Q: A tryptophan, with its broad indole ring, sits in a helix near the N-terminus of our target, a DUF6961 family protein from Sphingobium.

The target reads: MLDDWDLWAAAQQVIKQHGAKAPVYVTQRIGELAAAGDLDGVQAWQAIAERVDQLMDYRTGRPLNKQ

The starting binder, a nanobody, reads: QVQLQESGGGLVQAGGSLRLSCAASGNISSIIATGWYRQAPGKEREFVAGITTVGRIDYADSVKGRFTISRDNAKNTVYLQMNSLKPEDTAVYYCAVFALSERDPPRFIKYWGQGTQVTVSS

In silico complex, binder last:
């Protein structure tokens, strides 16, 4: 099970790999997992998507909640 | 598949130091973060420190300034240097790796080590 730190680490990795397209990428993963009936996967990626959205708002000049 | 080997635990007097090691093997290219967790008797496992492949480092407030996490990429090993140890740091310490599966669709997987005991006597 992913803890809070895991979710933030995942969000940062997604943004590193996909840049400005990170929200689209995450939305596509959620759709694929929902279509496959993988509810645990959907829940995990939804939690990651929330953090991607927050990081995209604060990306410049701010690491996560601990400096 | 990722395999983890922790080492470096032991018994130390308060104020002392220990260095924990977590060596990773197997599909190490899938790893995106490595963390240290600890579990004291009767308590839930808690985050201690973590390091990501993008260079982010985080510490729990209770260890900040005393513990240092670092990574040796050539050895695929993450270290936790623990200074100024207190009896409250007594716990089983676990290393964990967080990896992104390359399956379609991709999934996140967490792998756990077996744990190493750290005991800090007063």
């Amino acid at each position: 099970m992913l803890d809070d730190w895991d979710l933030w680490a995942a969000a940062q990795q997604v943004i590193k790999q996909h840049g400005a397209k990170a929200p689209v990428y995450v939305t596509q993963r959620i759709g694929e997992l929902a279509a496959a009936g993988d509810l645990d996967g959907v829940q995990a990626w939804q939690a990651i998507a929330e953090r991607v959205d927050q990081l995209m708002d604060y990306r410049t000049g701010r690491p996560l909640n601990k400096q | 598949q990722v395999q983890l080997q922790e080492s470096g635990g032991g018994l130390v007097q308060a104020g002392g130091s220990l260095r924990l090691s977590c060596a990773a093997s197997g599909n190490i290219s899938s790893i995106i973060a490595t963390g240290w967790y600890r579990q004291a008797p009767g308590k839930e496992r808690e985050f201690v420190a973590g390091i990501t492949t993008v260079g982010r480092i985080d510490y729990a407030d209770s260890v900040k300034g005393r513990f240092t996490i670092s990574r040796d990429n050539a050895k695929n090993t993450v270290y936790l240097q623990m200074n100024s140890l207190k009896p409250e740091d007594t716990a089983v310490y676990y290393c964990a790796v967080f990896a992104l599966s390359e399956r379609d669709p991709p999934r996140f997987i967490k792998y756990w080590g077996q744990g190493t005991q750290v005991t800090v006597s007063s």

How should I read the comparisons?

A: All structures and outcomes are computed, with no experimental confirmation. Numbering runs sequentially along each chain, without an antibody scheme, making that tryptophan W5. Mutations are always in the binder, and each mutant is compared with the parent sequence, the best design so far.

Q: The starting binder has no reliable pose, so its contacts are unknown. Is T53I and V54L in CDR2, with L100P and R103D in CDR3, affinity-enhancing, affinity-reducing or affinity-neutral?

A: Predicted to be affinity-reducing. The mutant also lacks a reliable pose, so contacts cannot explain why.

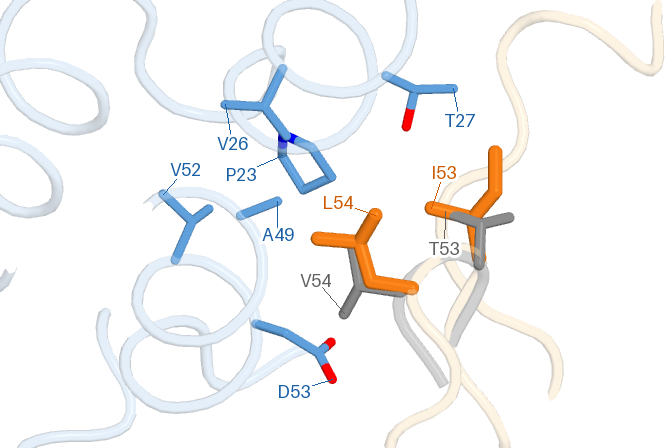
V54L and T53I, with the old binder overlaid on the new pose, show old side chains in gray, new in orange, and target residues including V26, T27 and A49 in blue. In every panel, a dashed line is a polar contact in that particular model; the text follows the consensus of the predictions, so the two can differ.

Q: From the same unplaced start, does V54W with F98Y help or hurt?

A: It hurts predicted binding. Placement remains uncertain, and the parent sequence stays.

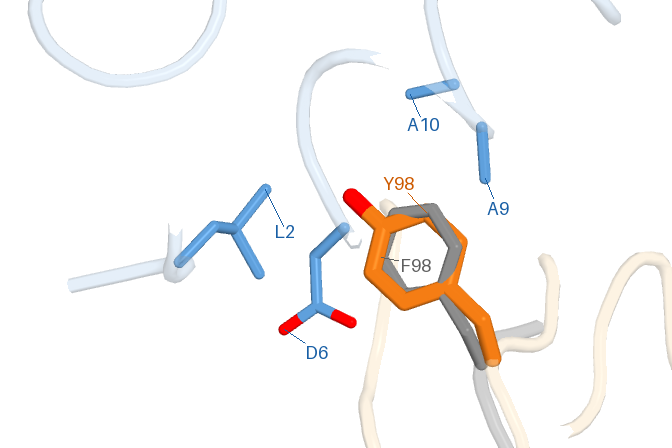
F98Y is shown with target L2, D6, A9 and A10.

Q: What's the likely effect of F98L alone, in CDR3?

A: A large predicted gain in binding, and this becomes the parent sequence. A clear pose emerges, with L98 against target D6 and A10. Leucine probably fits a patch of helix where an aromatic ring is too bulky.

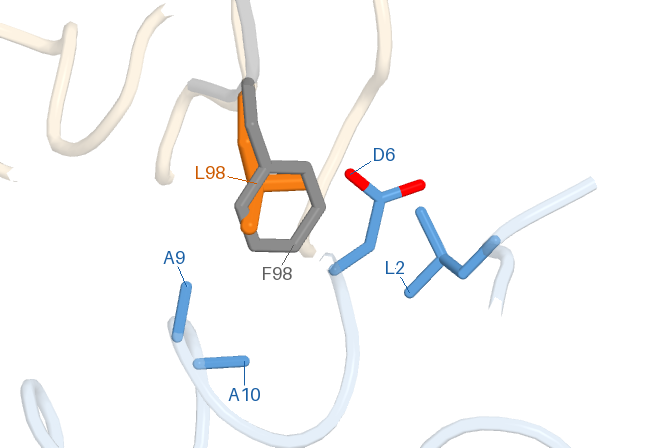
F98L is shown with target L2, D6, A9 and A10.

Q: In CDR1, I32 rests on target Q13 and A33 on W5. Binder V54 meets target K16, while R107 contacts L33 and forms a salt bridge with D38. True or false: I32L, A33G, V54F and R107E together would outperform the parent sequence.

A: False, the mutant is predicted to underperform badly. L32 keeps target Q13 and F54 spans Q12, Q13 and K16, but G33 only grazes W5 and E107 loses both partners. Binder D58 also loses its hydrogen bond to W5. These losses may outweigh the added packing, though no mutation is isolated.

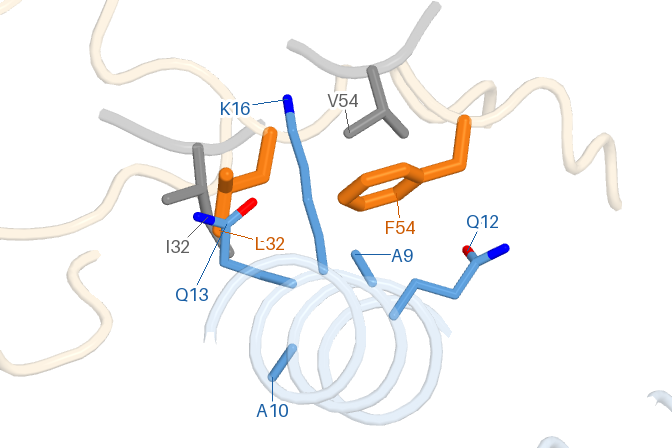
V54F and I32L are shown with target Q12, Q13 and K16.

Q: Binder S29 has no stable contact, T53 grazes target Q13, V54 meets K16 and R56 brushes Q12. What's the binding outcome of S29Y, T53I, V54L and R56Q?

A: A predicted improvement, and all four carry forward. L54 reaches target Q12 as well as K16, while the other three remain marginal or out of contact. The longer leucine may cover more helix, offsetting the lost hydrogen bond from binder D58 to W5, but it cannot be credited alone.

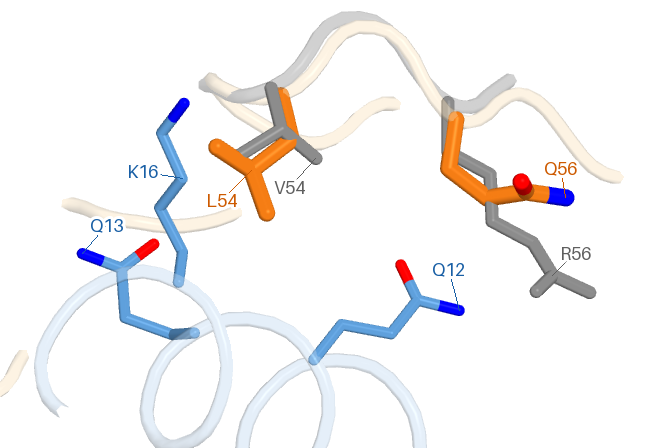
V54L and R56Q are shown with target Q12, Q13 and K16.

Q: In CDR3, E102 skims target Q17 and P105 lies against L33. How would you categorise E102Y with P105M?

A: Affinity-reducing, by prediction. Y102 gains a hydrogen bond to target Q17 and M105 keeps L33, so the contacts don't explain the decline.

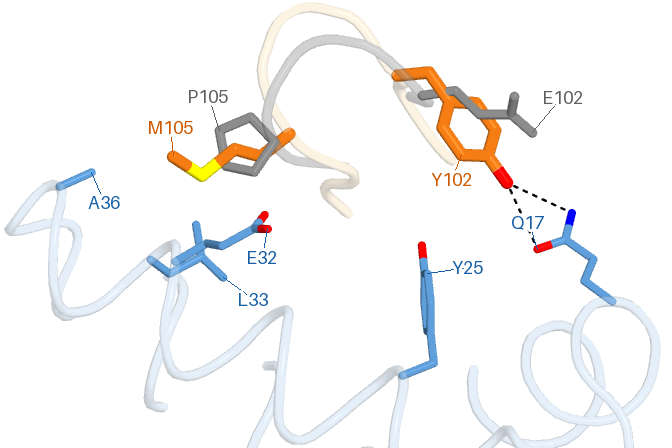
P105M and E102Y are shown with target Q17, E32 and L33.

Q: Binder P106 sits against target R29, with a backbone hydrogen bond to W45. Does P106T help or hurt?

A: It hurts predicted binding greatly. T106 keeps both contacts, but binder L98, P105 and F108 lose target A10, L33 and V14 respectively. Proline's ring restricts the backbone, so it probably holds CDR3 in a shape that seats those neighbours.

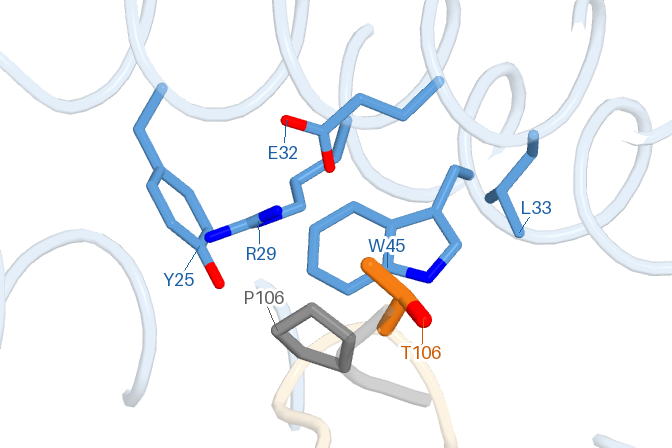
P106T is shown with target R29, L33 and W45.

Q: Binder Q56 brushes target Q12, L100 and E102 skim Q17, and P106 holds R29 and W45. What's the likely effect of Q56R, L100P, E102D and P106D?

A: A large predicted loss, with no dependable pose. Removing one proline and adding another may distort CDR3, though the four effects cannot be separated.

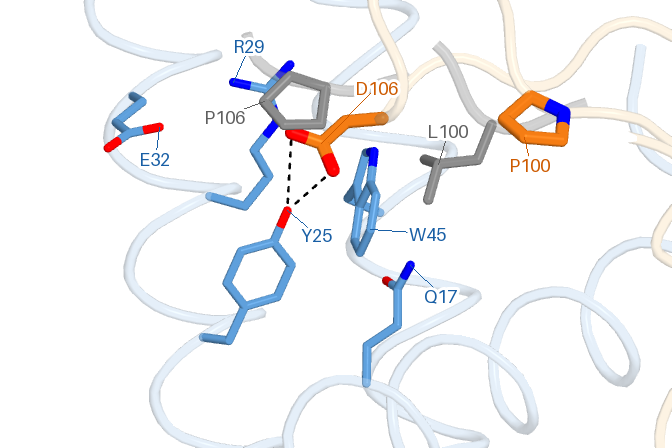
P106D and L100P are shown with target Q17, R29 and W45.

Q: Binder I53, Q56 and E102 lightly touch target Q13, Q12 and Q17 respectively, and P106 holds R29 and W45. True or false: I53T, Q56R, E102P and P106S would outperform the parent sequence.

A: False, the mutant is expected to fall far short. S106 keeps both target partners, R56 gains W5 and W8, and binder T52 gains A9 and Q12. Yet CDR3 sheds the same contacts as with P106T, again suggesting that the proline shapes the loop.

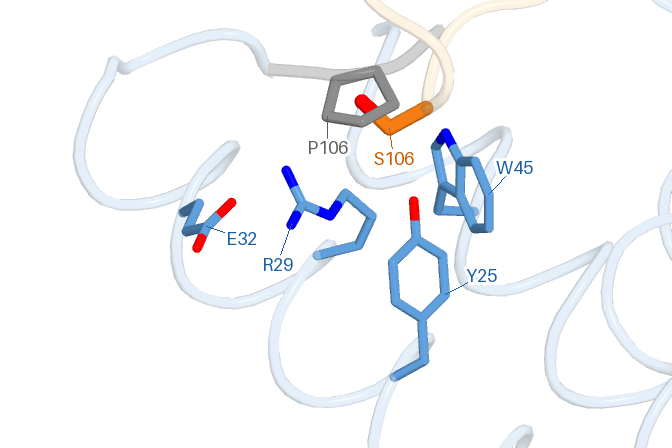
P106S is shown with target Y25, R29, E32 and W45.

Q: Binder A33 rests against target W5. What's the binding outcome of A33L?

A: A large predicted reduction, and the binder can no longer be placed reliably. The space beside the indole probably accepts a methyl group but not leucine's longer, branched chain.

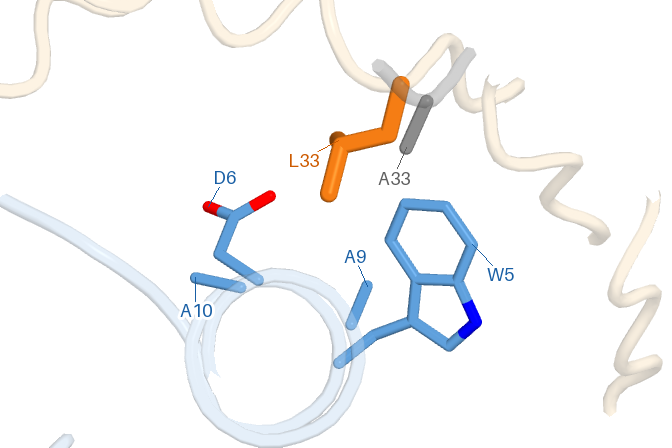
A33L is shown with target W5, D6, A9 and A10.

Q: Binder L100 skims target Q17, and P106 meets R29 and W45. Which category fits L100P with P106T?

A: Strongly affinity-reducing, as modelled. P100 has no lasting contact and T106 keeps its partners. Packing appears at target A9 and L2, but A10, L33 and V14 lose the same contacts again. P106T alone does that, so it could account for the loss.

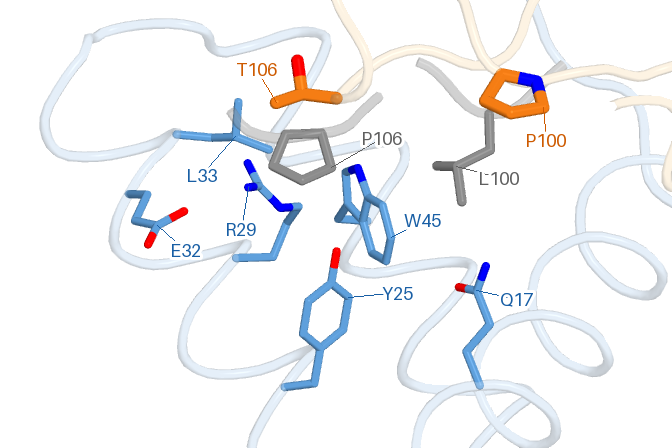
P106T and L100P are shown with target Q17, R29 and W45.

Q: Binder I32 lies on target Q13, and T52 on W5. Does I32V with T52G help or hurt?

A: It helps predicted binding, and both join the parent sequence. V32 keeps target Q13, G52 hardly reaches W5, and binder Q56 now settles against that tryptophan. Removing the threonine side chain may make room for this, although I32V could also contribute.

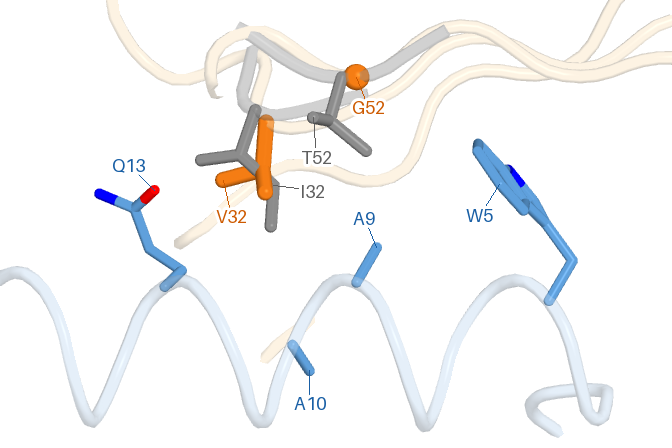
I32V and T52G are shown with target W5, A9 and Q13.

Q: Binder T34 and G50 graze target W5, L54 covers Q12 and K16, and L98 contacts L2, D6 and A10. What's the likely effect of T34K, G50Y, L54H and L98N?

A: A large computed loss in binding, leaving no trustworthy pose. Added bulk near W5 and more polar replacements for two packing leucines are both plausible causes.

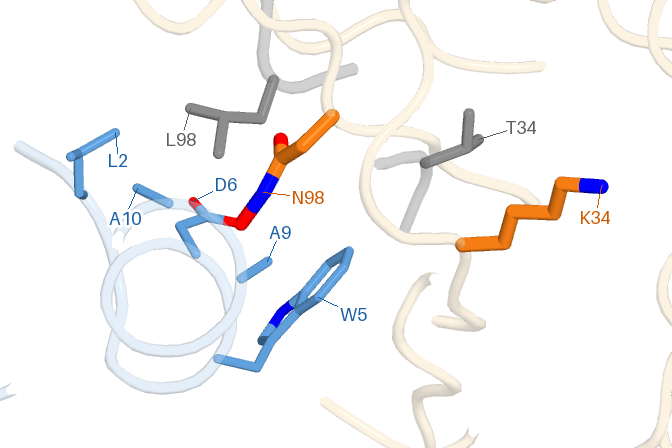
L98N and T34K are shown with target L2, W5, D6 and A10.

Q: Binder V32 meets target Q13, and L54 covers Q12 and K16. Q56 touches W5 and Q12, hydrogen bonding to the latter, while R103 has no regular partner. True or false: V32Y, L54V, Q56R and R103E would outperform the parent sequence.

A: False, predicted binding is far weaker and the pose becomes uncertain. Tyrosine may crowd target Q13, or the CDR2 mutations may loosen the hold around Q12.

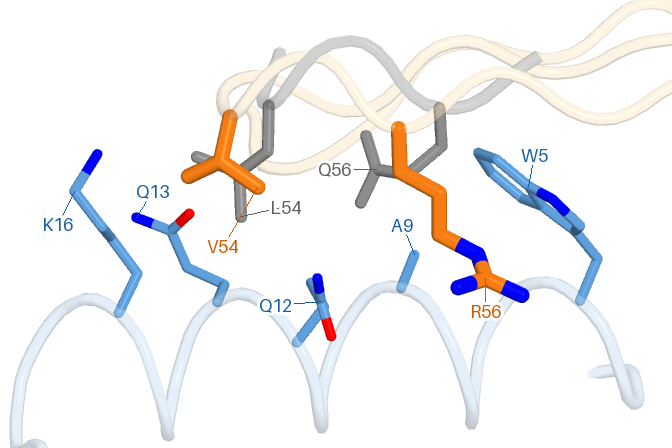
L54V and Q56R are shown with target W5, Q12 and K16.

Q: Binder A33 rests on target W5, T34 and G52 graze it, and R107 pairs with D38. What's the binding outcome of A33P, T34V, G52D and R107V?

A: No meaningful predicted shift, so the parent sequence stays. P33 contacts target W5 and A9, V34 still grazes W5, D52 meets A9, and V107 trades the salt bridge for L33. Binder I53 and L100 gain packing while V32 and Q56 lose it, so the changes may cancel. Compact proline appears tolerable at position 33, at least in this combination.

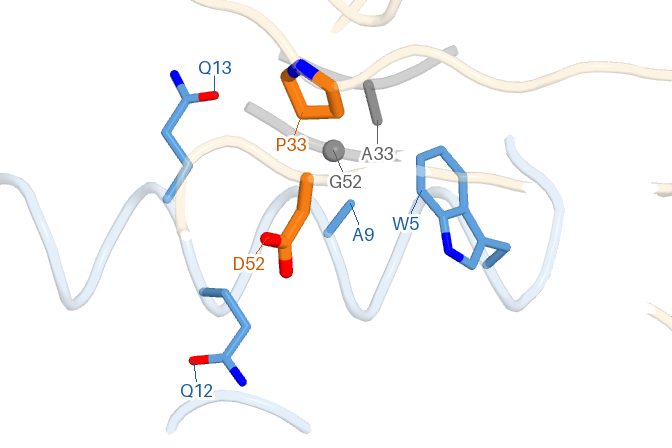
A33P and G52D are shown with target W5, A9 and Q12.

Q: Given that salt bridge from binder R107 to target D38, how would you categorise R107E alone?

A: Affinity-neutral in the prediction, and it isn't kept. E107 has no persistent contact, CDR3 packing shifts, and binder D104 no longer lies close to the like-charged target E32. Either the bridge is worth little or relieving that repulsion compensates. This also suggests that R107E alone does not explain the earlier loss alongside I32L, A33G and V54F, though the parent sequence differs.

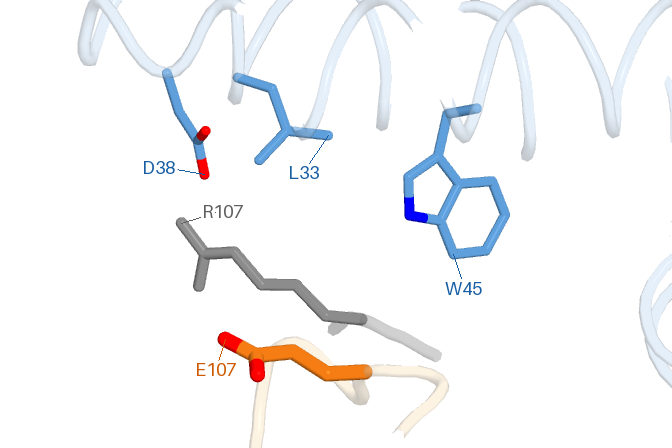
R107E is shown with target L33, D38 and W45.

Q: Binder G50 only just reaches target W5. Does G50Y help or hurt?

A: It hurts predicted binding severely, and no convincing pose remains. Glycine probably leaves room for the indole that tyrosine would fill. A residue with little contact can still matter by being small.

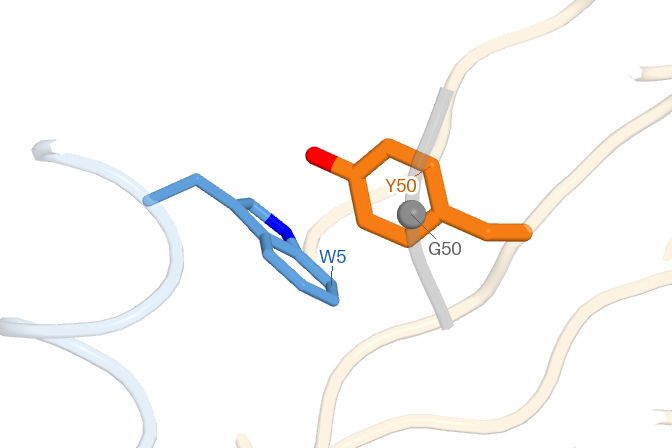
G50Y is shown with target W5.

Q: Binder I51 and G52 brush target W5, Q56 holds W5 and Q12, and L98 contacts L2, D6 and A10. What's the likely effect of I51Y, G52T, Q56K and L98I?

A: A large predicted loss, without a reliable pose. Crowding near W5 could be responsible, as could isoleucine branching closer to the backbone than leucine, but neither is tested alone.

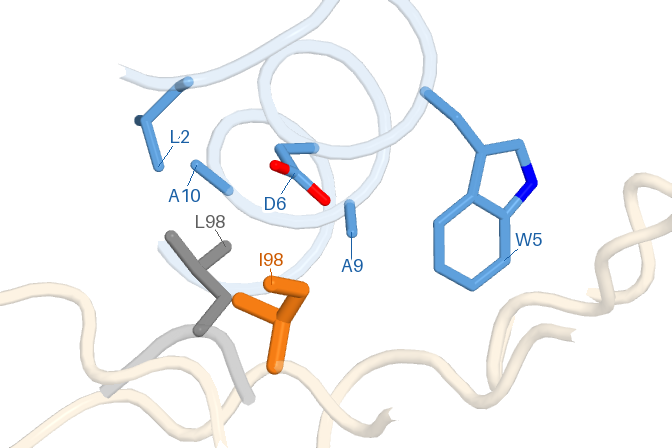
L98I is shown with target L2, D6 and A10.

Q: Which design comes out best overall?

A: The one carrying S29Y, I32V, T52G, T53I, V54L, R56Q and F98L. It has a confidently modelled interface and is predicted to bind far better than the start.

Its sequence is: QVQLQESGGGLVQAGGSLRLSCAASGNIYSIVATGWYRQAPGKEREFVAGIGILGQIDYADSVKGRFTISRDNAKNTVYLQMNSLKPEDTAVYYCAVLALSERDPPRFIKYWGQGTQVTVSS

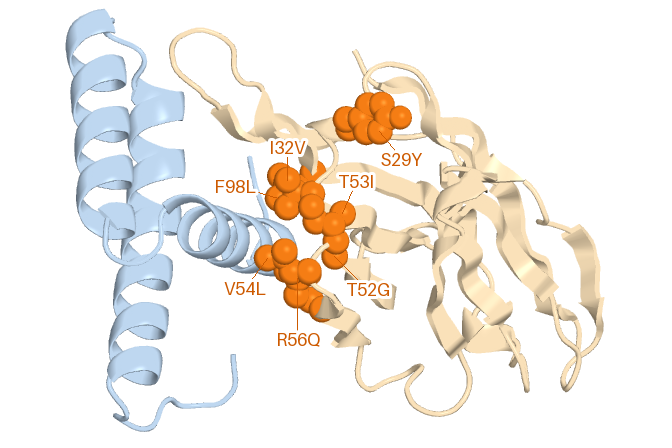
The whole final complex shows the target in pale blue and the binder in pale orange, with side chains that differ from the start as orange spheres.

Q: What does this target want from a binder?

A: The predictions most clearly favor leucine at binder position 98, against target L2, D6 and A10, and proline at 106, against R29 and W45. That proline seems to position the loop, including F108, whose ring contacts target A10, V14, W45 and I48.

They also favor room for target W5: a compact residue at binder position 33 and glycine at 50, with F47, Q56 and D58 packed around the tryptophan. Support for G52, for V32 on target Q13, L54 on Q12 and K16, and Q56 hydrogen bonding to Q12 comes only from combined mutations.

Binder Y37 hydrogen bonds to target D3, and K110 forms salt bridges with D3 and D6, though neither binder position is varied. The bridge from binder R107 to target D38 appears dispensable. The predictions argue against bulky side chains at 33 or 50, an aromatic ring at 98, and replacing P106, even with a residue that preserves its direct contacts.